Researcher: An aspartate sits in a loop just past a leucine-bearing strand of our target, a LytR/AlgR family transcriptional regulator from Eubacteriales.

The target sequence is: MKLICREGDVNLTKDNFVYAESELHYVSIWVLENDALQKYSLRITLDGLEKQITVSDIWRIHKSFLVNATYVKAIRRYGVNLTTGNILSVSRAKYNAIQQKYTEYNRKICK

The starting nanobody is: QVQLQESGGGLVQPGGSLRLSCAASGTLSRLPRMGWYRQAPGKERELVASIFGGRFITYAESVEGRFTISRDNVKNTLYLQMNSLKPEDTAMYYCRDGKGGSWGQGTQVTVSS

A model of the two together, with the target as the first chain:
């Protein structure tokens, strides 16, 4: 999936997309390239980005965050720990649903 | 096509250590995601540890701090170092790329109480 960003073009895949964060007028997308995280910015809403990303393992955990399930390390009451060391807020209302998605995701990758 | 072979399992006492090996027939460094999985009798298979590239690692909560996943691209081998083993770690252990494929026969780990 190709995105045209401030820093240049990026081709998002199921494996290289780590998370996205909404800011005031931009969305920041964190992408794994050559074993390093790279930031790409675009003038889009997080809702708009969510609709463009068609892979089933991208979760909206907060009004401000989309996350790739592959990089989830742990789900805690008010935060999702990533393998990158980031802790992203999870909405209180979404916590139980995200726990269920994580359980189903882990079962799916084992089939 | 990369074929994977598990080894290194065995019988150990609680608190003991084992190192599992996953030998690859192809170039392991070209597989973006690799993982170790386990299946205890009567339970569903679960992810134990995953590594993406050379540095992005996930562990199951039940093994974090005790198990270490690593890969050696020179030897074309994925490892799982298992320390402080518990009876609950008793299972058949499998390695696999993160995109799927056939499961191997696995290697049995038995921790006697």
């Amino acid at each position: 999936m190709k995105l045209i960003c401030r820093e240049g073009d990026v081709n998002l895949t199921k494996d290289n997309f780590v998370y996205a964060e909404s800011e005031l007028h931009y969305v920041s997308i964190w992408v794994l390239e050559n074993d390093a995280l790279q930031k790409y910015s675009l003038r889009i809403t997080l809702d708009g980005l969510e609709k463009q990303i068609t892979v089933s393992d991208i979760w909206r955990i907060h009004k401000s965050f989309l996350v790739n399930a592959t990089y989830v390390k742990a789900i805690r009451r008010y935060g999702v720990n990533l393998t990158t060391g980031n802790i992203l807020s999870v909405s209180r209302a979404k916590y139980n649903a995200i726990q269920q998605k994580y359980t189903e995701y882990n079962r799916k990758i084992c089939k | 096509q990369v074929q994977l072979q598990e080894s290194g399992g065995g019988l150990v006492q609680p608190g003991g250590s084992l190192r599992l090996s996953c030998a690859a027939s192809g170039t392991l460094s070209r597989l973006p995601r690799m993982g170790w999985y386990r299946q205890a009798p009567g339970k569903e298979r679960e992810l134990v540890a995953s590594i993406f590239g050379g540095r992005f690692i996930t562990y199951a909560e039940s093994v974090e701090g005790r198990f270490t996943i690593s890969r050696d691209n020179v030897k074309n081998t994925l490892y799982l170092q298992m320390n402080s083993l518990k009876p609950e770690d008793t299972a058949m252990y499998y390695c696999r790329d993160g995109k799927g494929g056939s499961w191997g026969q696995g290697t049995q780990v038995t921790v006697s109480s």

Modeller: Every complex here is modelled, so structures and binding outcomes are predictions, not measurements. Numbering is sequential along each chain, without an antibody scheme. Changed residues are the nanobody's, and the partners they touch are the target's.

Researcher: What about F56Y in CDR2 with R96E in CDR3?

Modeller: Neither original residue has defined partners, since the starting nanobody cannot be placed reliably. The mutant scores below it and is also unplaced, leaving no structural explanation.

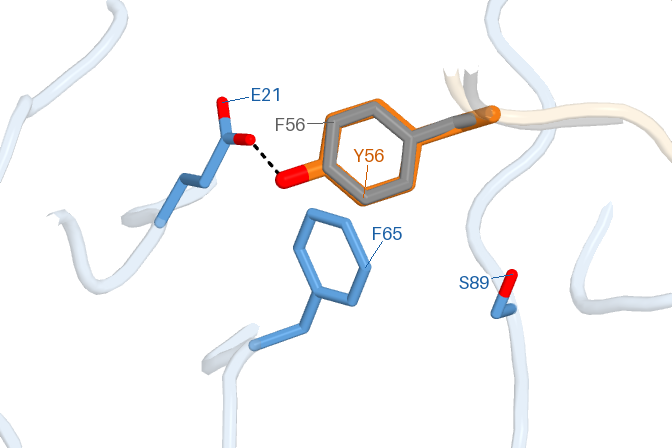
F56Y near target E21, F65 and S89, with the old binder overlaid on the new pose, the old side chain gray, the new orange and the target blue. In every panel, a dashed line is a polar contact in that particular model; a bond that most other predictions lack is treated as absent in the text.

Researcher: And T58N in CDR2 with K99S in CDR3?

Modeller: Again, the old partners are unknown. Predicted affinity rises, making this the parent sequence. A pose emerges, with N58 against T83 and S99 brushing K14 and D15. Removing a positive charge near target K14 may help, though neither change is isolated.

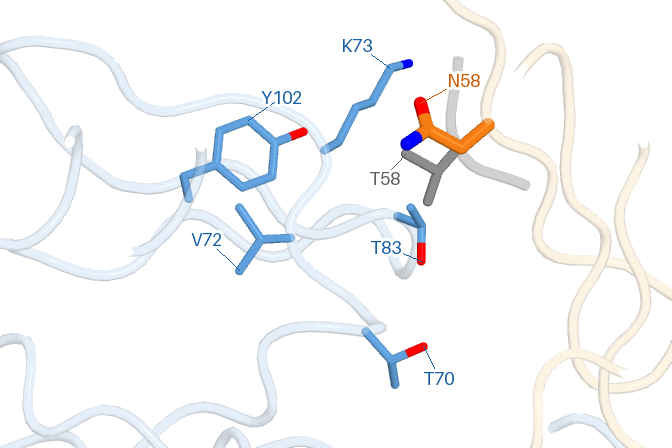
T58N with target T70, V72, K73 and T83.

Researcher: R33L in CDR1, together with N58H?

Modeller: R33 rests against T70, and N58 against T83. The modelled interface deteriorates sharply, and the pose becomes uncertain. Leucine cannot hydrogen-bond through its side chain and histidine is bulkier than asparagine; either could be responsible.

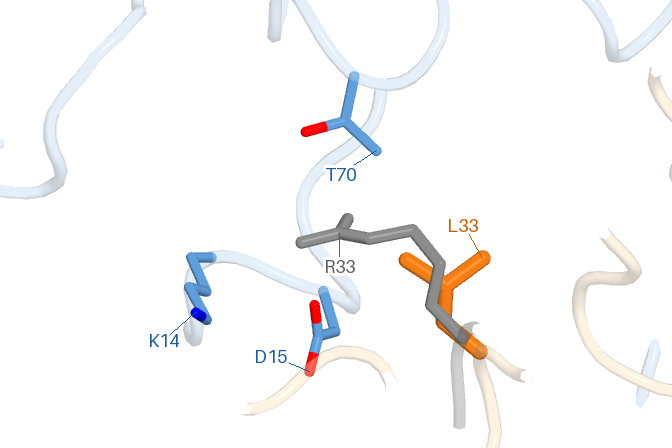
R33L with target K14, D15 and T70.

Researcher: How do N58S and S99T fare?

Modeller: N58 lies against T83, while S99 grazes K14 and D15. This mutant scores below the parent sequence. S58 only skims K73 and T83, perhaps being too short, and T99 has no lasting partner.

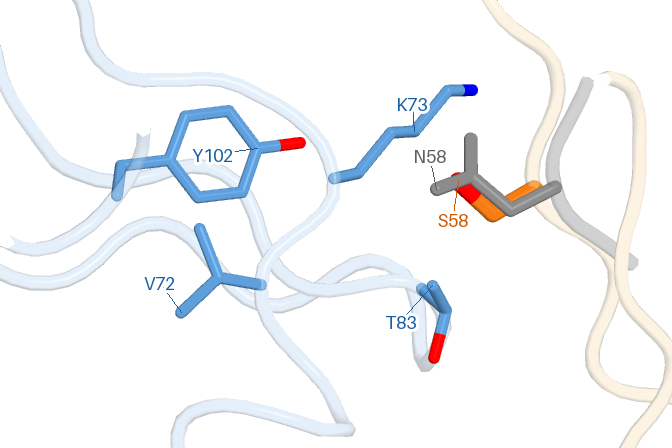
N58S with target V72, K73, T83 and Y102.

Researcher: P32S in CDR1 and R55S in CDR2?

Modeller: P32 sits against D15, and R55 against D35. The pair is predicted to weaken binding greatly, with no reliable placement left. Losing proline's rigidity or arginine's reach toward an acidic loop could explain it.

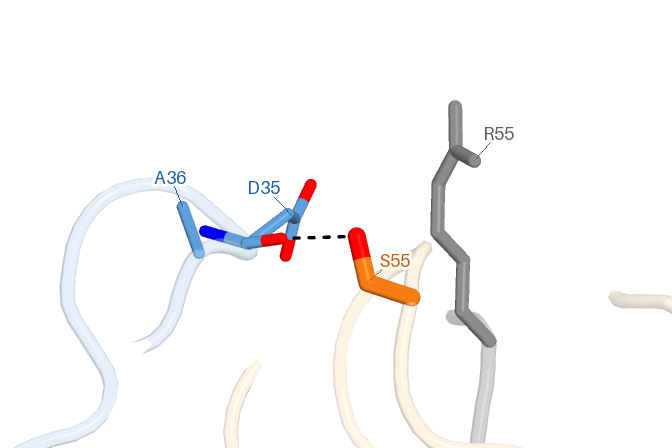
R55S with target D35 and A36.

Researcher: What happens with G53E and G54N in CDR2?

Modeller: Both glycines lightly touch D35. Predicted affinity falls steeply, and the pose dissolves. Glutamate may repel the target's aspartate, or the loop may lack room for both side chains.

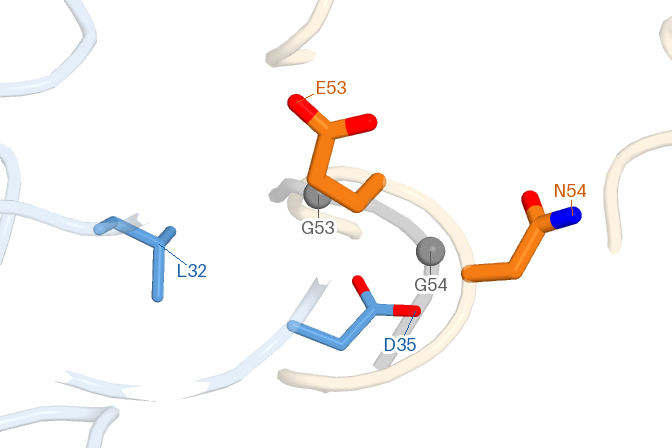
G53E and G54N with target L32 and D35.

Researcher: R33K with R96Y?

Modeller: R33 contacts T70, and R96 hydrogen-bonds to the backbone of I109. The mutant scores far below the parent sequence and has no dependable pose. Tyrosine may be unable to reproduce that backbone bond, but this pair cannot separate the causes.

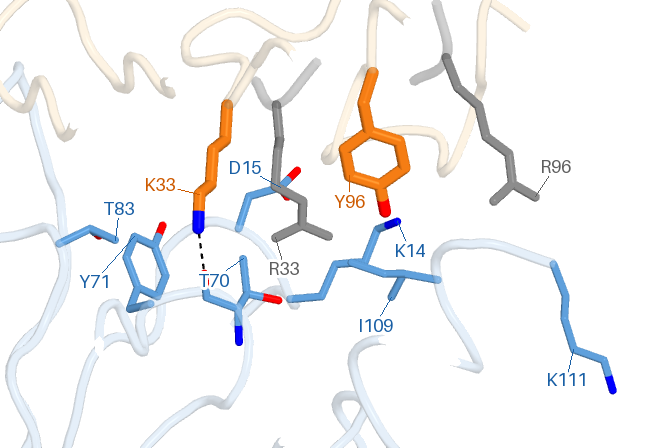
R33K and R96Y with target K14, D15, T70 and I109.

Researcher: F52I alone, in CDR2?

Modeller: F52 leans on Y71. The change is predicted to strengthen binding and joins the parent sequence. I52 meets both T70 and Y71, and nanobody N58 gains K73, suggesting that the smaller hydrophobic side chain lets the surfaces settle together. Nanobody R33 also comes close to the similarly charged target K14.

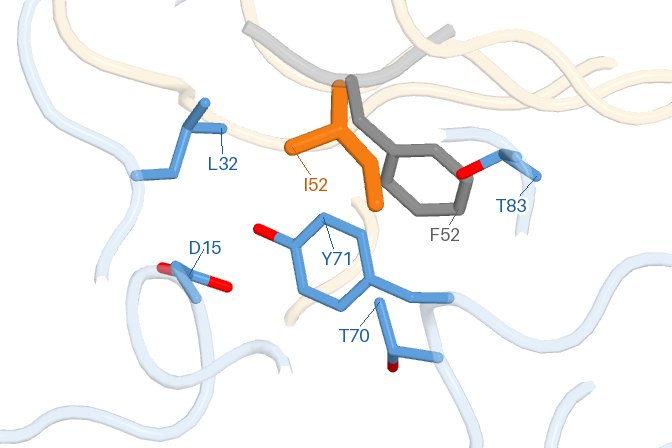
F52I with target L32, T70, Y71 and T83.

Researcher: What about R33K with G54V?

Modeller: Besides lying near K14, R33 forms a salt bridge with D15 and a hydrogen bond to T70. G54's backbone bonds to D35. Predicted affinity is essentially unchanged, so the parent sequence stays. K33 keeps the T70 bond and V54 the backbone bond. Losing both the salt bridge and the repulsion may roughly cancel. Tolerance of lysine here also casts suspicion on the earlier R96Y.

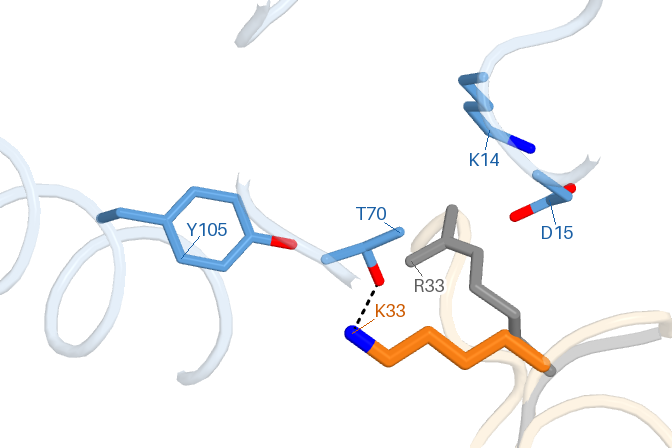
R33K with target K14, D15, T70 and Y105.

Researcher: G54S and I57P, both in CDR2?

Modeller: G54 has its backbone bond to D35, and I57 only grazes T83. The mutant scores about level and is not kept. S54 makes just faint contact with D35, while P57 still grazes T83. The contacts don't explain why losing that bond costs so little.

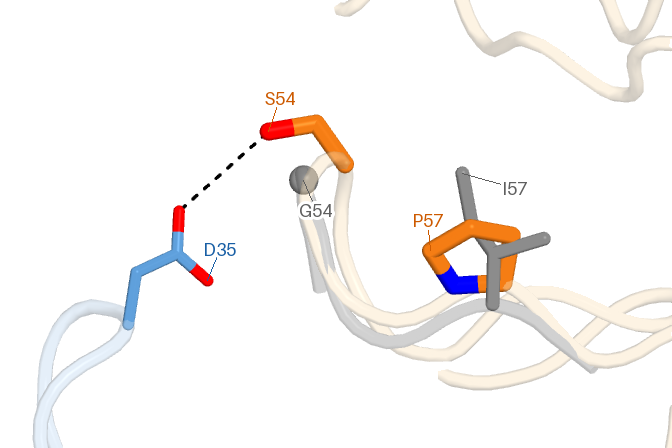
G54S and I57P with target D35.

Researcher: And F56R by itself?

Modeller: F56 nestles among L32, D35, T83 and T84. Predicted affinity drops drastically, and the nanobody can no longer be placed with confidence. Despite the nearby aspartate, this patch seems to suit a hydrophobic ring much better than a flexible, charged chain.

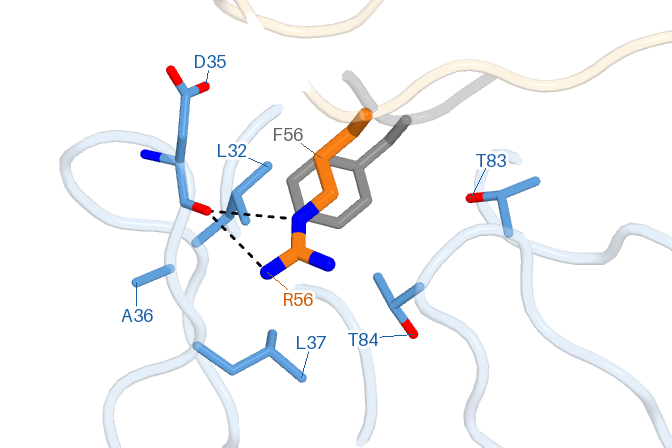
F56R with target L32, D35, T83 and T84.

Researcher: R33K with G54T?

Modeller: R33 engages D15 and T70 close to K14, and G54 bonds to D35 through its backbone. The modelled interface improves, and both changes enter the parent sequence. K33 keeps T70, T54 adds a side-chain hydrogen bond to D35, and nanobody S99 now bonds to K14. Only threonine distinguishes this from the valine mutant, so its hydroxyl probably helps. Serine made no such bond in its own mutant, so branching may aim the hydroxyl.

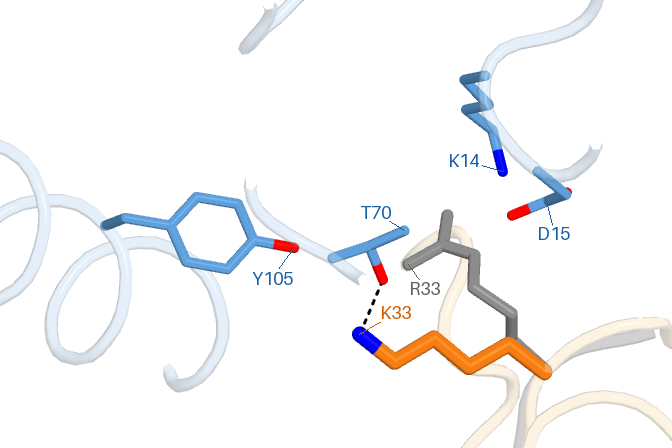
R33K with target K14, D15, T70 and Y105.

Researcher: What does R55I do?

Modeller: R55 hydrogen-bonds to the backbone of D35. The mutant scores well below the parent sequence. I55 touches D35 without that bond. Nanobody K33 and S99 gain hydrogen bonds, but I52 leaves T70, N58 loses its bond to the V72 backbone, and nanobody E64 loses a salt bridge with K73. Arginine may anchor the whole loop, consistent with the earlier R55S mutant.

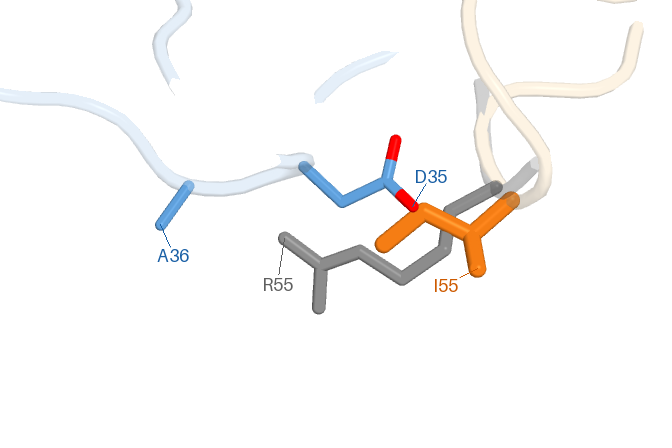
R55I with target D35 and A36.

Researcher: P32Y with F56L?

Modeller: P32 rests on D15, and F56 on L32, T83 and T84. These changes are predicted to weaken binding. Both replacements keep those partners, and nanobody L31 gains target L32. However, K33 shifts its bond to T70's backbone, T54 loses its backbone bond to D35, and N58 loses V72. Either altered shape could be shifting the loops.

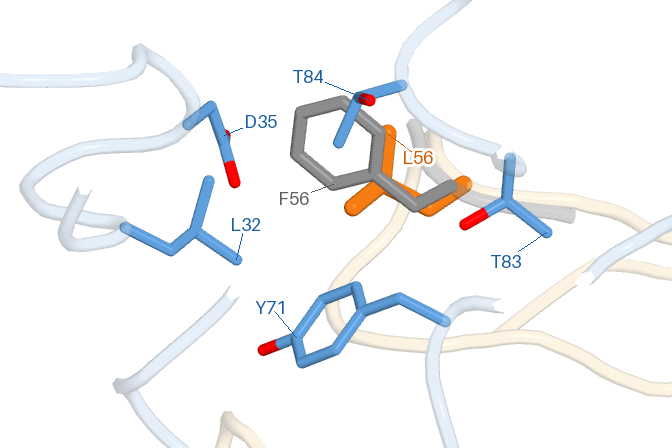
F56L with target L32, D35, T83 and T84.

Researcher: K33T and S99Q?

Modeller: K33 hydrogen-bonds to T70, and S99 to K14. The modelled interface deteriorates markedly. Q99 lies against K14 and bonds to D15, but T33 scarcely reaches T70. The nanobody's I52, N58 and E64 also lose their links to target T70, V72 and K73. Threonine may be too short, or glutamine too large.

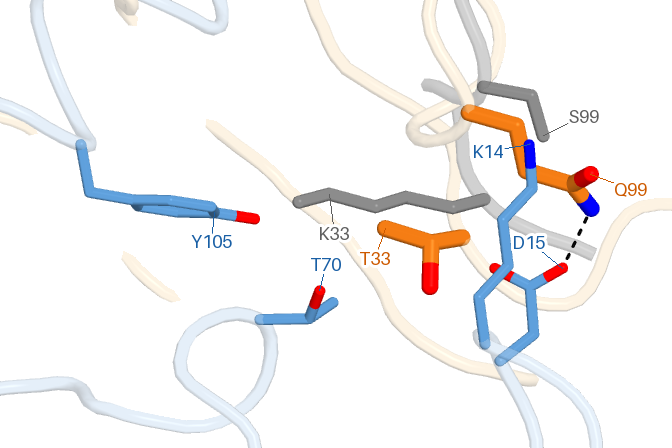
S99Q and K33T with target K14, D15 and T70.

Researcher: And P32H with G100E in CDR3?

Modeller: P32 sits against D15, while G100 has no consistent partner. Predicted affinity rises, and both changes are kept. H32 only brushes D15, and E100 makes no lasting contact. Nanobody L31 gains target L32, framework Y37 gains I109, and K33 switches to T70's backbone, while I52 leaves T70 and N58 loses V72. The benefit looks indirect, and the contacts don't reveal which change supplies it.

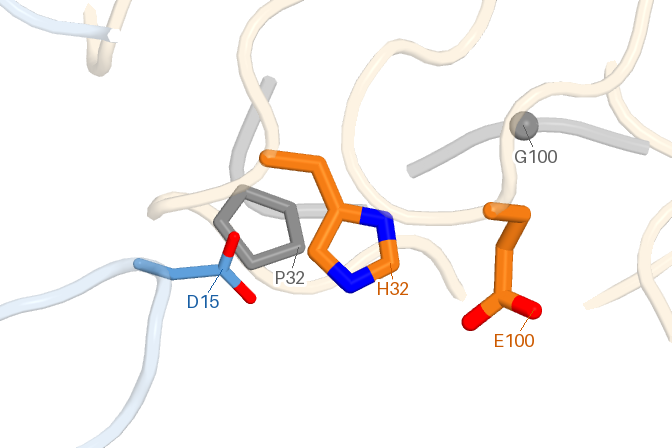
P32H and G100E with target D15.

Researcher: Which design comes out best overall?

Modeller: That last mutant, carrying P32H, R33K, F52I, G54T, T58N, K99S and G100E. It scores far above the start, with a confidently predicted interface.

Its sequence is: QVQLQESGGGLVQPGGSLRLSCAASGTLSRLHKMGWYRQAPGKERELVASIIGTRFINYAESVEGRFTISRDNVKNTLYLQMNSLKPEDTAMYYCRDGSEGSWGQGTQVTVSS

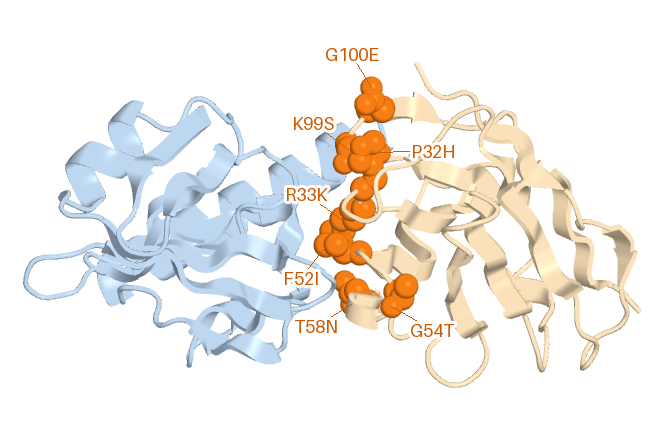
The final complex, with the target pale blue, the binder pale orange and side chains differing from the start as orange spheres.

Researcher: So what does this target want from a binder?

Modeller: The predictions favor hydrogen bonds to its loops, with hydrophobic contacts alongside. In CDR2, threonine at 54 and arginine at 55 hold target D35. Phenylalanine at 56 covers L32, T83 and T84, compact isoleucine at 52 meets Y71, and asparagine at 58 lies against K73.

In CDR1, leucine at 31 meets target N16 and L32, and a long hydrogen-bond donor at 33 reaches T70. A small serine at 99 bonds to K14 and D15. The nanobody's R96 and framework Y37 and W103 gather around target I109, with Y37 also touching C110.

The clearest changes to avoid are arginine at 56 and isoleucine at 55. On evidence from paired changes only, the predictions also disfavor shortening 33 to leucine or threonine, replacing R96, putting an acid at 53 and enlarging 99.